Engineer: The target is the phosphocarrier protein HPr of the phosphotransferase system, from Spirochaetaceae, and the binder is a nanobody.

Target sequence: MREKTITLTNPKGIHARPSAMILKTAENYQSSIQLIKEGEVADAGDIMAILSLGAMHGDEITIRADGPDEDAAIEHLLEVFARRFDDD

Starting nanobody: EVQLVESGGGLVQPGGSLRLSCAASGFISGYDLMSWVRQAPGKGLEWVSYIVQDFGIINYADSVKGRFTISRDNSKNTLYLQMNSLRAEDTASYYCARFGEYAPSGFVWGQGTLVTVSS

Folding the sequences together gives this model.
């Protein structure tokens, strides 16, 4: 299992498009992937759970991956967050 | 502002089919999450299906998999739900919903269309 906590930098937070990008990125990996905000846990394969986190600019998000490709999954998701979902 | 209007509900016998439509009055992005939600009499809301067109994301509740098909026609700005092999437990008000650019405030609902499945 690997975890990484980041601060959300995209101005509009996690709306429908970022949620879909997280889901599509996670689909590439066999590891179980979760997003955690303030104790609320969302499976990255459940777009409604991701949206329900209500994550806004400045919120801390922990990305958890557990499985055979957990390192690659974490690195890819960190990059997606760092690019702010290719969204302004 | 986007407004959603559902149609196509009605009375149908078990085993029958209906197609629900949801007409949108404003721009709907291929990145928006469009969905069908239902509420059976005296019950809470249940997500039936959702689509994010431009990501190729489509999902269904286990209770409707293999019987219902969600689709969009972008040229008509319309979301559809094809419902086949209908059962009494599918009786509900069906709502079209859109989750757009700004979570959590981007969520828009239609007024619903009633589907009654009865002998």
């Amino acid at each position: 299992m690997r975890e990484k906590t980041i601060t959300l930098t995209n101005p509009k937070g996690i709306h429908a498009r970022p949620s879909a990008m997280i889901l599509k990125t996670a689909e590439n990996y066999q590891s179980s992937i979760q997003l955690i905000k303030e104790g609320e846990v969302a499976d990255a394969g459940d777009i409604m759970a991701i949206l329900s986190l209500g994550a806004m600019h400045g919120d801390e998000i922990t990305i958890r991956a557990d499985g055979p490709d957990e390192d690659a999954a974490i690195e890819h998701l960190l990059e997606v967050f760092a690019r702010r979902f290719d969204d302004d | 502002e986007v407004q959603l209007v559902e149609s196509g509900g009605g009375l149908v016998q078990p085993g029958g089919s209906l197609r629900l439509s949801c007409a949108a009055s404003g721009f709907i992005s291929g990145y928006d999450l469009m969905s069908w939600v239902r509420q059976a009499p005296g019950k809470g809301l249940e997500w039936v299906s959702y689509i994010v067109q431009d990501f190729g994301i489509i999902n269904y509740a286990d209770s409707v998999k293999g019987r219902f098909t969600i689709s969009r026609d972008n040229s008509k700005n319309t979301l559809y739900l094809q419902m086949n092999s209908l059962r009494a437990e599918d009786t509900a008000s069906y709502y079209c919903a859109r989750f757009g650019e700004y979570a959590p405030s981007g969520f828009v609902w239609g007024q619903g269309t009633l589907v009654t499945v009865s002998s």

Numbering runs sequentially along each chain, with no antibody scheme. How does this design sit?

Analyst: Every structure and binding effect discussed here is a computational prediction, not a measurement. The nanobody covers a helical face of HPr and the loops beside it. From CDR2, F55 lies against the target's R17, A20, M21 and K24, and I57 against A20, L23 and K24. The binder's L33 and Y50 meet the target's I47 and M48, with framework W47 also on M48. In CDR1, Y31 rests on the target's R17.

In CDR3, F99 touches the target's L51, and G100 makes a backbone-to-backbone hydrogen bond with its A16. E101 forms a salt bridge with the target's K12 and a backbone hydrogen bond to H15, while Y102 leans on that same lysine.

Engineer: Any binding penalty from Y50F?

Analyst: Yes, a predicted penalty, so the starting design remains the running best. Y50 in CDR2 sits against the target's I47 and M48, but with phenylalanine the complex has no reliable placement. Only the hydroxyl is removed, so it may help position the ring or its neighbours, though the contacts don't show how.

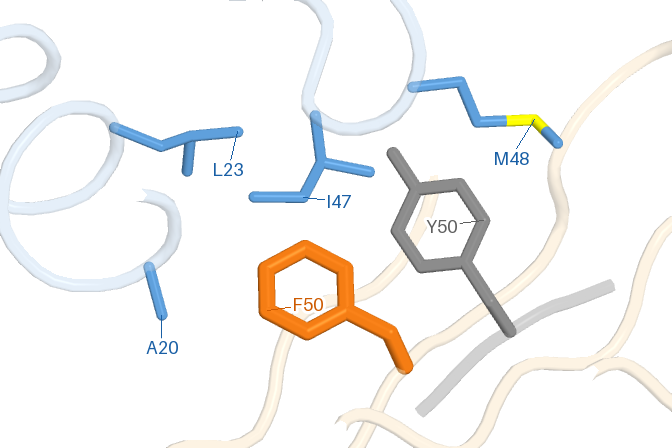
Y50F near the target's A20, L23, I47 and M48, with the old side chain gray, the new one orange and target residues blue. Dashes in these pictures mark polar contacts in a single prediction; the discussion ignores those that don't recur across predictions.

Engineer: Would Y31S tighten or loosen the grip on the target?

Analyst: Tighten it greatly, by prediction, and this candidate becomes the running best. Serine still touches the target's R17, as tyrosine did. The gains come in CDR3: A103 forms a backbone-to-backbone hydrogen bond with the target's K12 and rests on I14, while P104 reaches the target's M56. Removing a bulky ring from CDR1 may let the nanobody settle so that CDR3 comes closer.

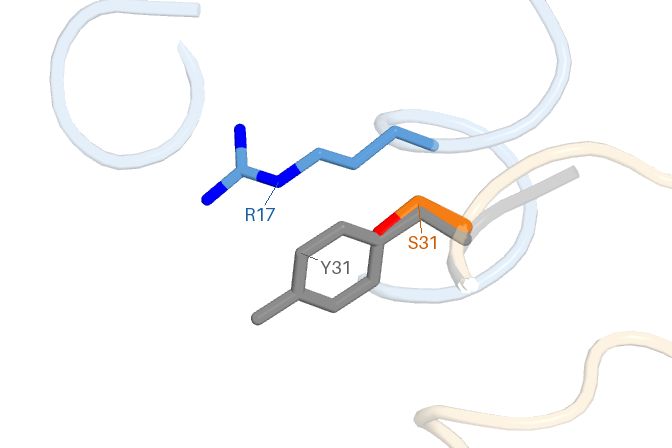
Y31S beside the target's R17.

Engineer: Is the F55P variant better, worse, or the same as the running best for binding?

Analyst: Far worse, as modelled. F55 spreads across the target's R17, A20, M21 and K24, whereas the proline variant finds no dependable pose. Proline offers much less surface to that helix and restricts the backbone, which could also distort CDR2.

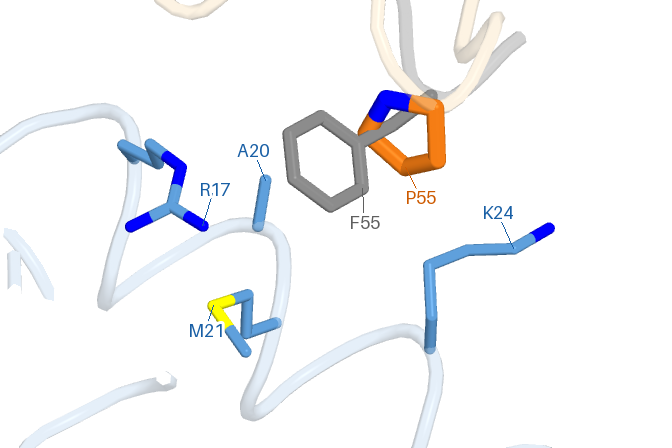
F55P laid onto the earlier design's pose, with the target's R17, A20, M21 and K24.

Engineer: Is V52M tolerated without loss of affinity?

Analyst: No, a lot of predicted affinity is lost. V52 in CDR2 only grazes the target's A20 and I47, and methionine presses on both and on A16 too. However, the binder's S31 loses the target's R17, and F55 loses M21 and K24. The longer side chain seems to prop the surfaces apart, gaining local contact at its neighbours' expense.

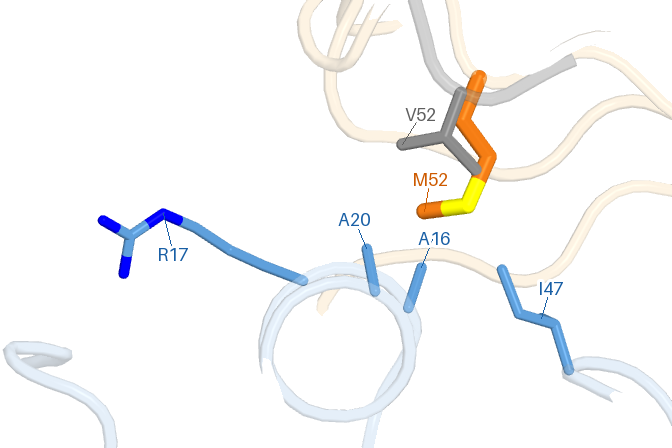
V52M among the target's A16, R17, A20 and I47.

Engineer: What's P104Y likely to do to binding?

Analyst: Likely enhance it greatly, so the running best is now Y31S/P104Y. Proline in this CDR3 position touches the target's G54 and M56, and tyrosine keeps only M56, so the contacts alone don't explain the gain. An aromatic ring pairs well with methionine's polarizable sulfur, and losing proline may also relax the loop.

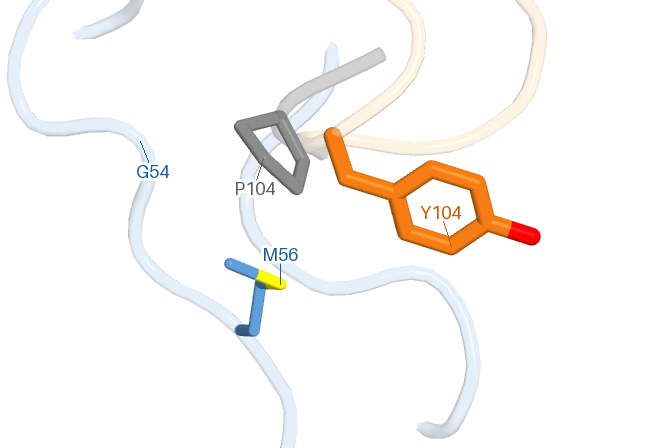
P104Y beside the target's G54 and M56.

Engineer: Any binding penalty from F55R?

Analyst: Yes, a heavy predicted penalty. The ring's seat across the target's R17, A20, M21 and K24 gives way to no trustworthy arrangement. Phenylalanine can lie on the greasy stems of arginine and lysine, while a new arginine replaces that flat surface and probably brings positive charge too near theirs.

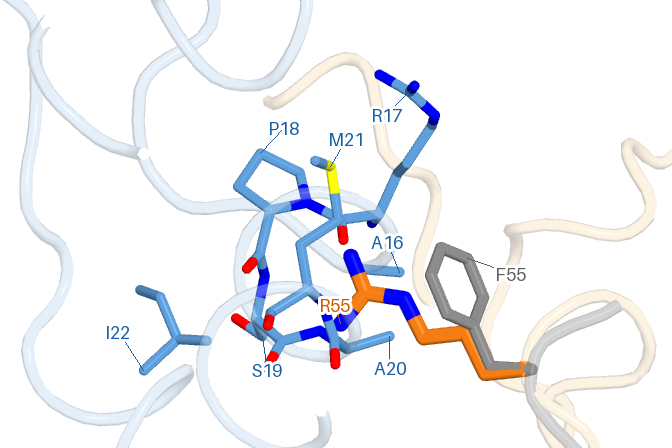
F55R laid onto the earlier design's pose, with the target's helix from A16 to I22.

Engineer: Would E101L tighten or loosen the grip?

Analyst: Loosen it sharply, in the prediction. E101 lies against the target's K12, forms a salt bridge with it and makes a backbone hydrogen bond to H15. Leucine merely brushes those residues. It has neither charge nor a polar tip, which suggests that this spot needs polar pairing more than hydrophobic bulk.

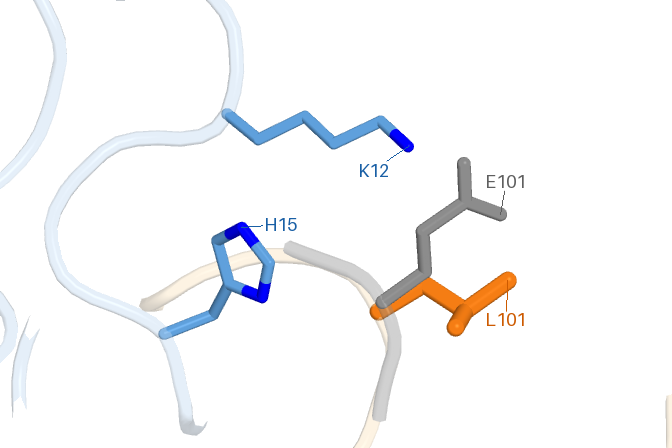
E101L beside the target's K12 and H15.

Engineer: Is F99D better, worse, or the same as the running best?

Analyst: Far worse for computed binding. In the running best, F99 nestles against the target's H15 and L51. Aspartate instead touches the target's A16 and hydrogen-bonds to its backbone, while the binder's F107 loses the target's M48. The new bond apparently cannot repay the lost hydrophobic packing and the cost of taking a charge away from water.

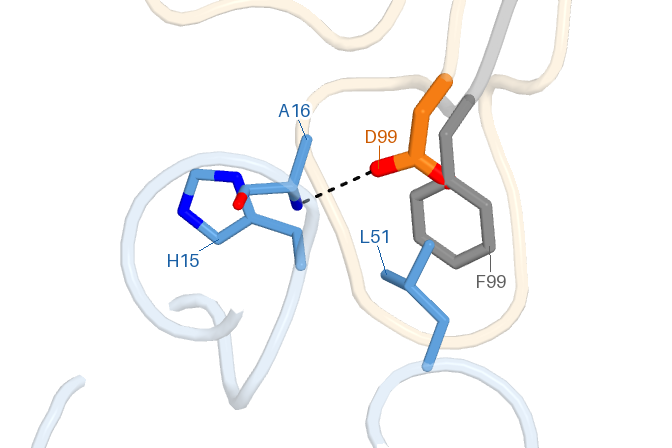
F99D near the target's H15, A16 and L51.

Engineer: Is I57R tolerated without loss of affinity?

Analyst: No, predicted affinity falls steeply. I57 fits against the target's A20, L23 and K24, and the arginine variant cannot be placed with confidence. A long, charged side chain is probably a poor match for this mostly nonpolar patch, especially beside a lysine.

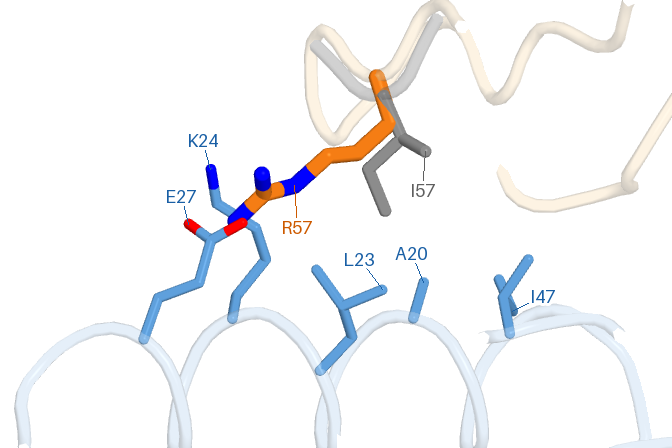
I57R laid onto the earlier design's pose, with the target's A20, L23, K24, E27 and I47.

Engineer: What's V52W likely to do to binding?

Analyst: Likely diminish it severely. Valine makes only glancing contact with the target's A20 and I47, and tryptophan leaves the binding mode uncertain. Together with the methionine result, this suggests there is little spare room here. A light contact need not mean a cavity waiting to be filled.

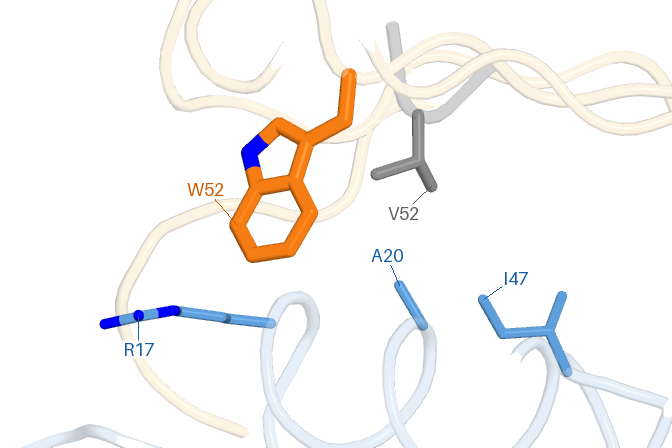
V52W near the target's R17, A20 and I47.

Engineer: Any binding penalty from S31R?

Analyst: Yes, a large one is predicted. Serine sits against the target's R17, and with arginine no convincing pose emerges. The mutation returns bulk to this position and sets a positive charge next to another, so crowding and repulsion could both contribute.

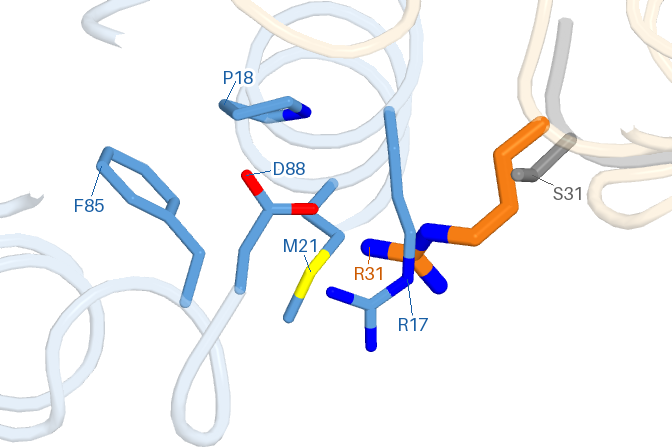
S31R laid onto the earlier design's pose, with the target's R17, P18, M21, F85 and D88.

Engineer: Would Y102Q tighten or loosen the grip?

Analyst: Loosen it, according to the model, though less drastically than the arginine at 31. Glutamine still touches the target's K12, as tyrosine does, but the binder's neighbouring E101 loses both its packing and its salt bridge with that lysine. The ring may hold the flexible lysine where the glutamate can reach it.

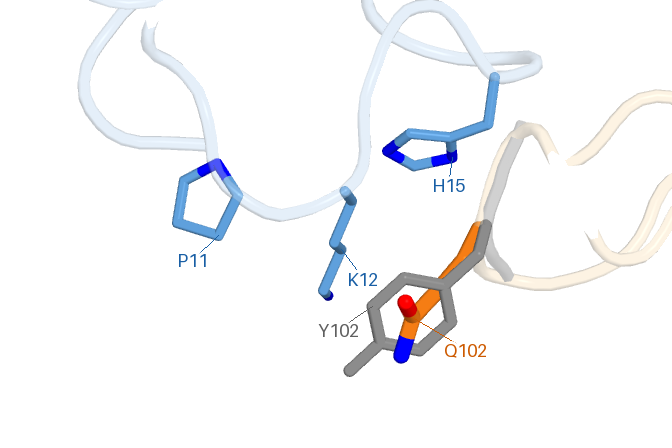
Y102Q near the target's P11, K12 and H15.

Engineer: Is S31Y better, worse, or the same as the running best?

Analyst: Far worse for predicted binding. This restores the original tyrosine with Y104 now present, and serine is preferred in this setting too. Both residues touch the target's R17, so that contact doesn't explain the gap. Since arginine also fares badly, small size looks like the useful property.

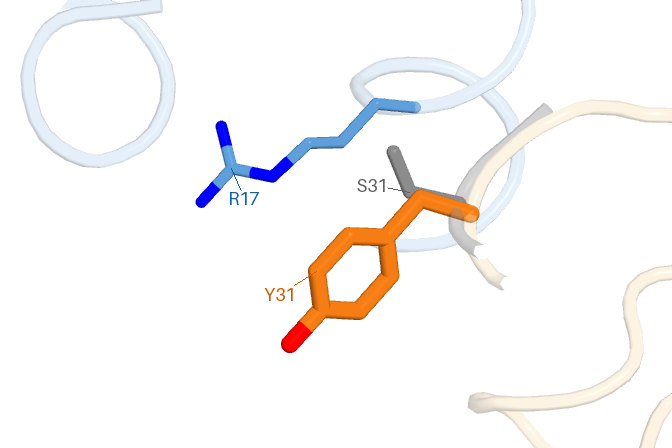
S31Y beside the target's R17.

Engineer: Is I57T tolerated without loss of affinity?

Analyst: No, the expected loss is large. Isoleucine's fit on the target's A20, L23 and K24 is replaced by no well-defined pose. Threonine keeps the branched shape but is shorter and carries a hydroxyl, so the patch seems to need isoleucine's nonpolar reach as well as its branching.

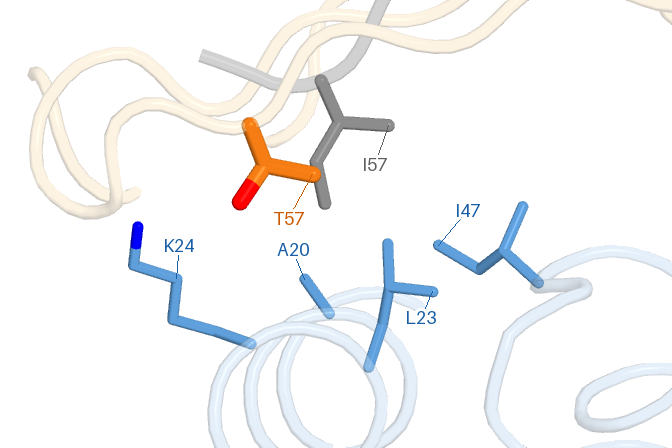
I57T near the target's A20, L23, K24 and I47.

Engineer: What's I57Y likely to do to binding?

Analyst: Likely diminish it greatly. This candidate also lacks a credible placement, where isoleucine rests on the target's A20, L23 and K24. Tyrosine has ample nonpolar surface, but it is larger, flat and polar at the tip. With arginine and threonine also disfavored, the site appears selective for both shape and hydrophobicity.

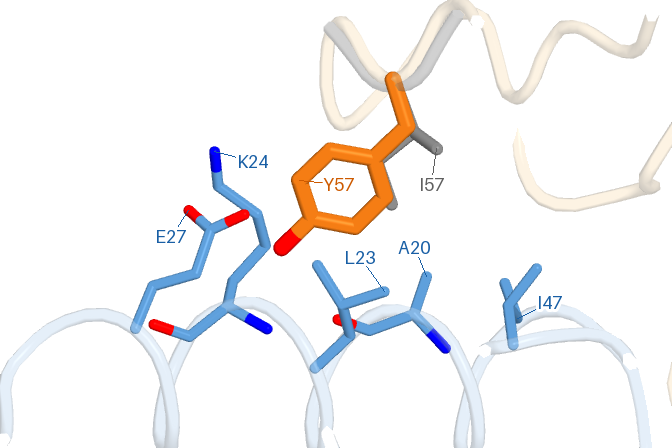
I57Y laid onto the earlier design's pose, with the target's A20, L23, K24, E27 and I47.

Engineer: Any binding penalty from F55L?

Analyst: Yes, a steep one in the prediction. Leucine keeps the target's R17 but gives up A20, M21 and K24. The binder's S31 also loses the target's R17, and I57 loses L23 and K24, which F107's new contact with the target's L51 doesn't offset. The broad ring seems to keep this whole side of the nanobody seated.

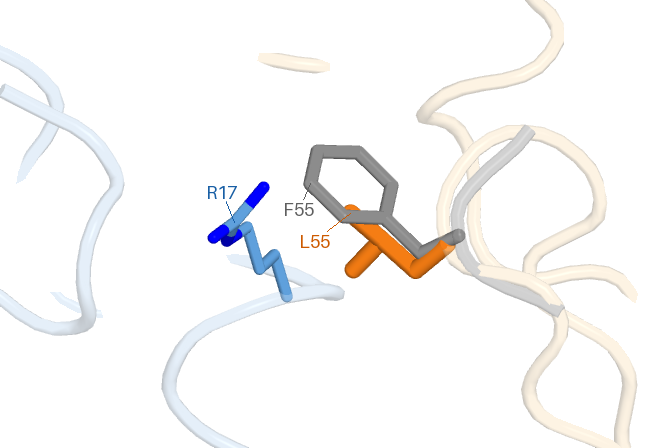
F55L beside the target's R17, with the old binder laid onto the new pose.

Engineer: Would F55I tighten or loosen the grip?

Analyst: Loosen it a great deal, as computed. With isoleucine there is no settled pose to replace phenylalanine's span over the target's R17, A20, M21 and K24. Like leucine, it is hydrophobic but smaller and not flat, so greasiness alone appears insufficient.

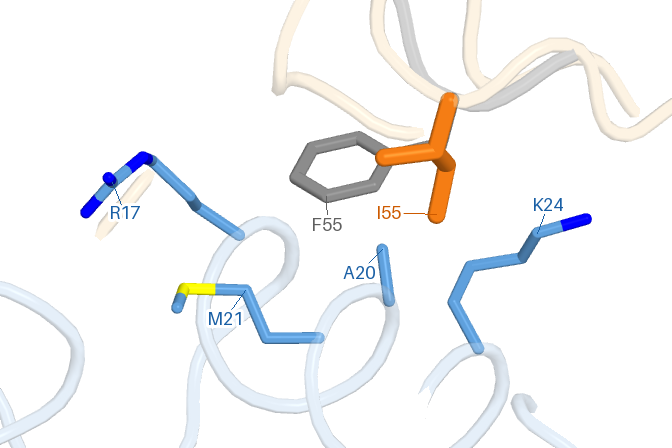
F55I laid onto the earlier design's pose, with the target's R17, A20, M21 and K24.

Engineer: Which design comes out best overall?

Analyst: Y31S/P104Y, which has a confidently modelled interface and is predicted to bind far better than the start.

Final nanobody: EVQLVESGGGLVQPGGSLRLSCAASGFISGSDLMSWVRQAPGKGLEWVSYIVQDFGIINYADSVKGRFTISRDNSKNTLYLQMNSLRAEDTASYYCARFGEYAYSGFVWGQGTLVTVSS

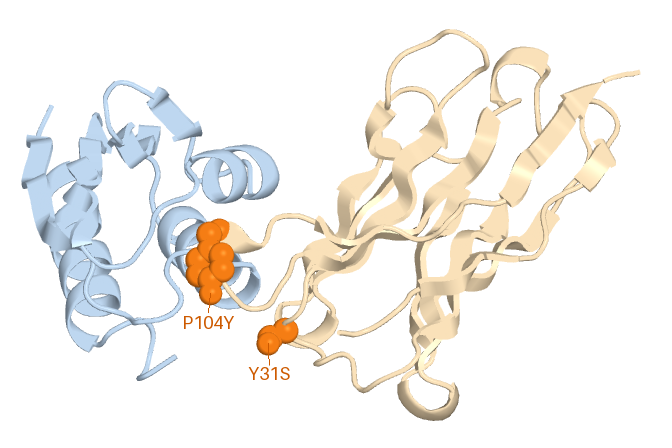
The final complex, with the target pale blue, the binder pale orange and the side chains changed by Y31S/P104Y as orange spheres.

Engineer: So what does this target want from a binder?

Analyst: The predictions favor close nonpolar packing on its helices. On the binder, that means phenylalanine at 55, spanning the target's R17 to K24, and isoleucine at 57 against A20, L23 and K24. They favor tyrosine at 50 on the target's I47 and M48, and phenylalanine at 99 on H15 and L51. The binder's L33, W47 and F107 also cover the target's M48, though no candidate varies them.

At the target's loops, they favor glutamate at binder position 101 to pair with K12, tyrosine at 102 to support that pairing, and tyrosine at 104 against M56. The binder's A103 adds a backbone hydrogen bond to the target's K12. Binder positions 31 and 52 do best kept small, as serine and valine.

The changes to avoid are bulk at 31 or 52, arginine near the target's R17 and K24, charge at 99, and loss of the acid at 101. Even conservative swaps at 50, 55 and 57 are disfavored, and a new contact is a poor trade when it unseats the neighbouring ones.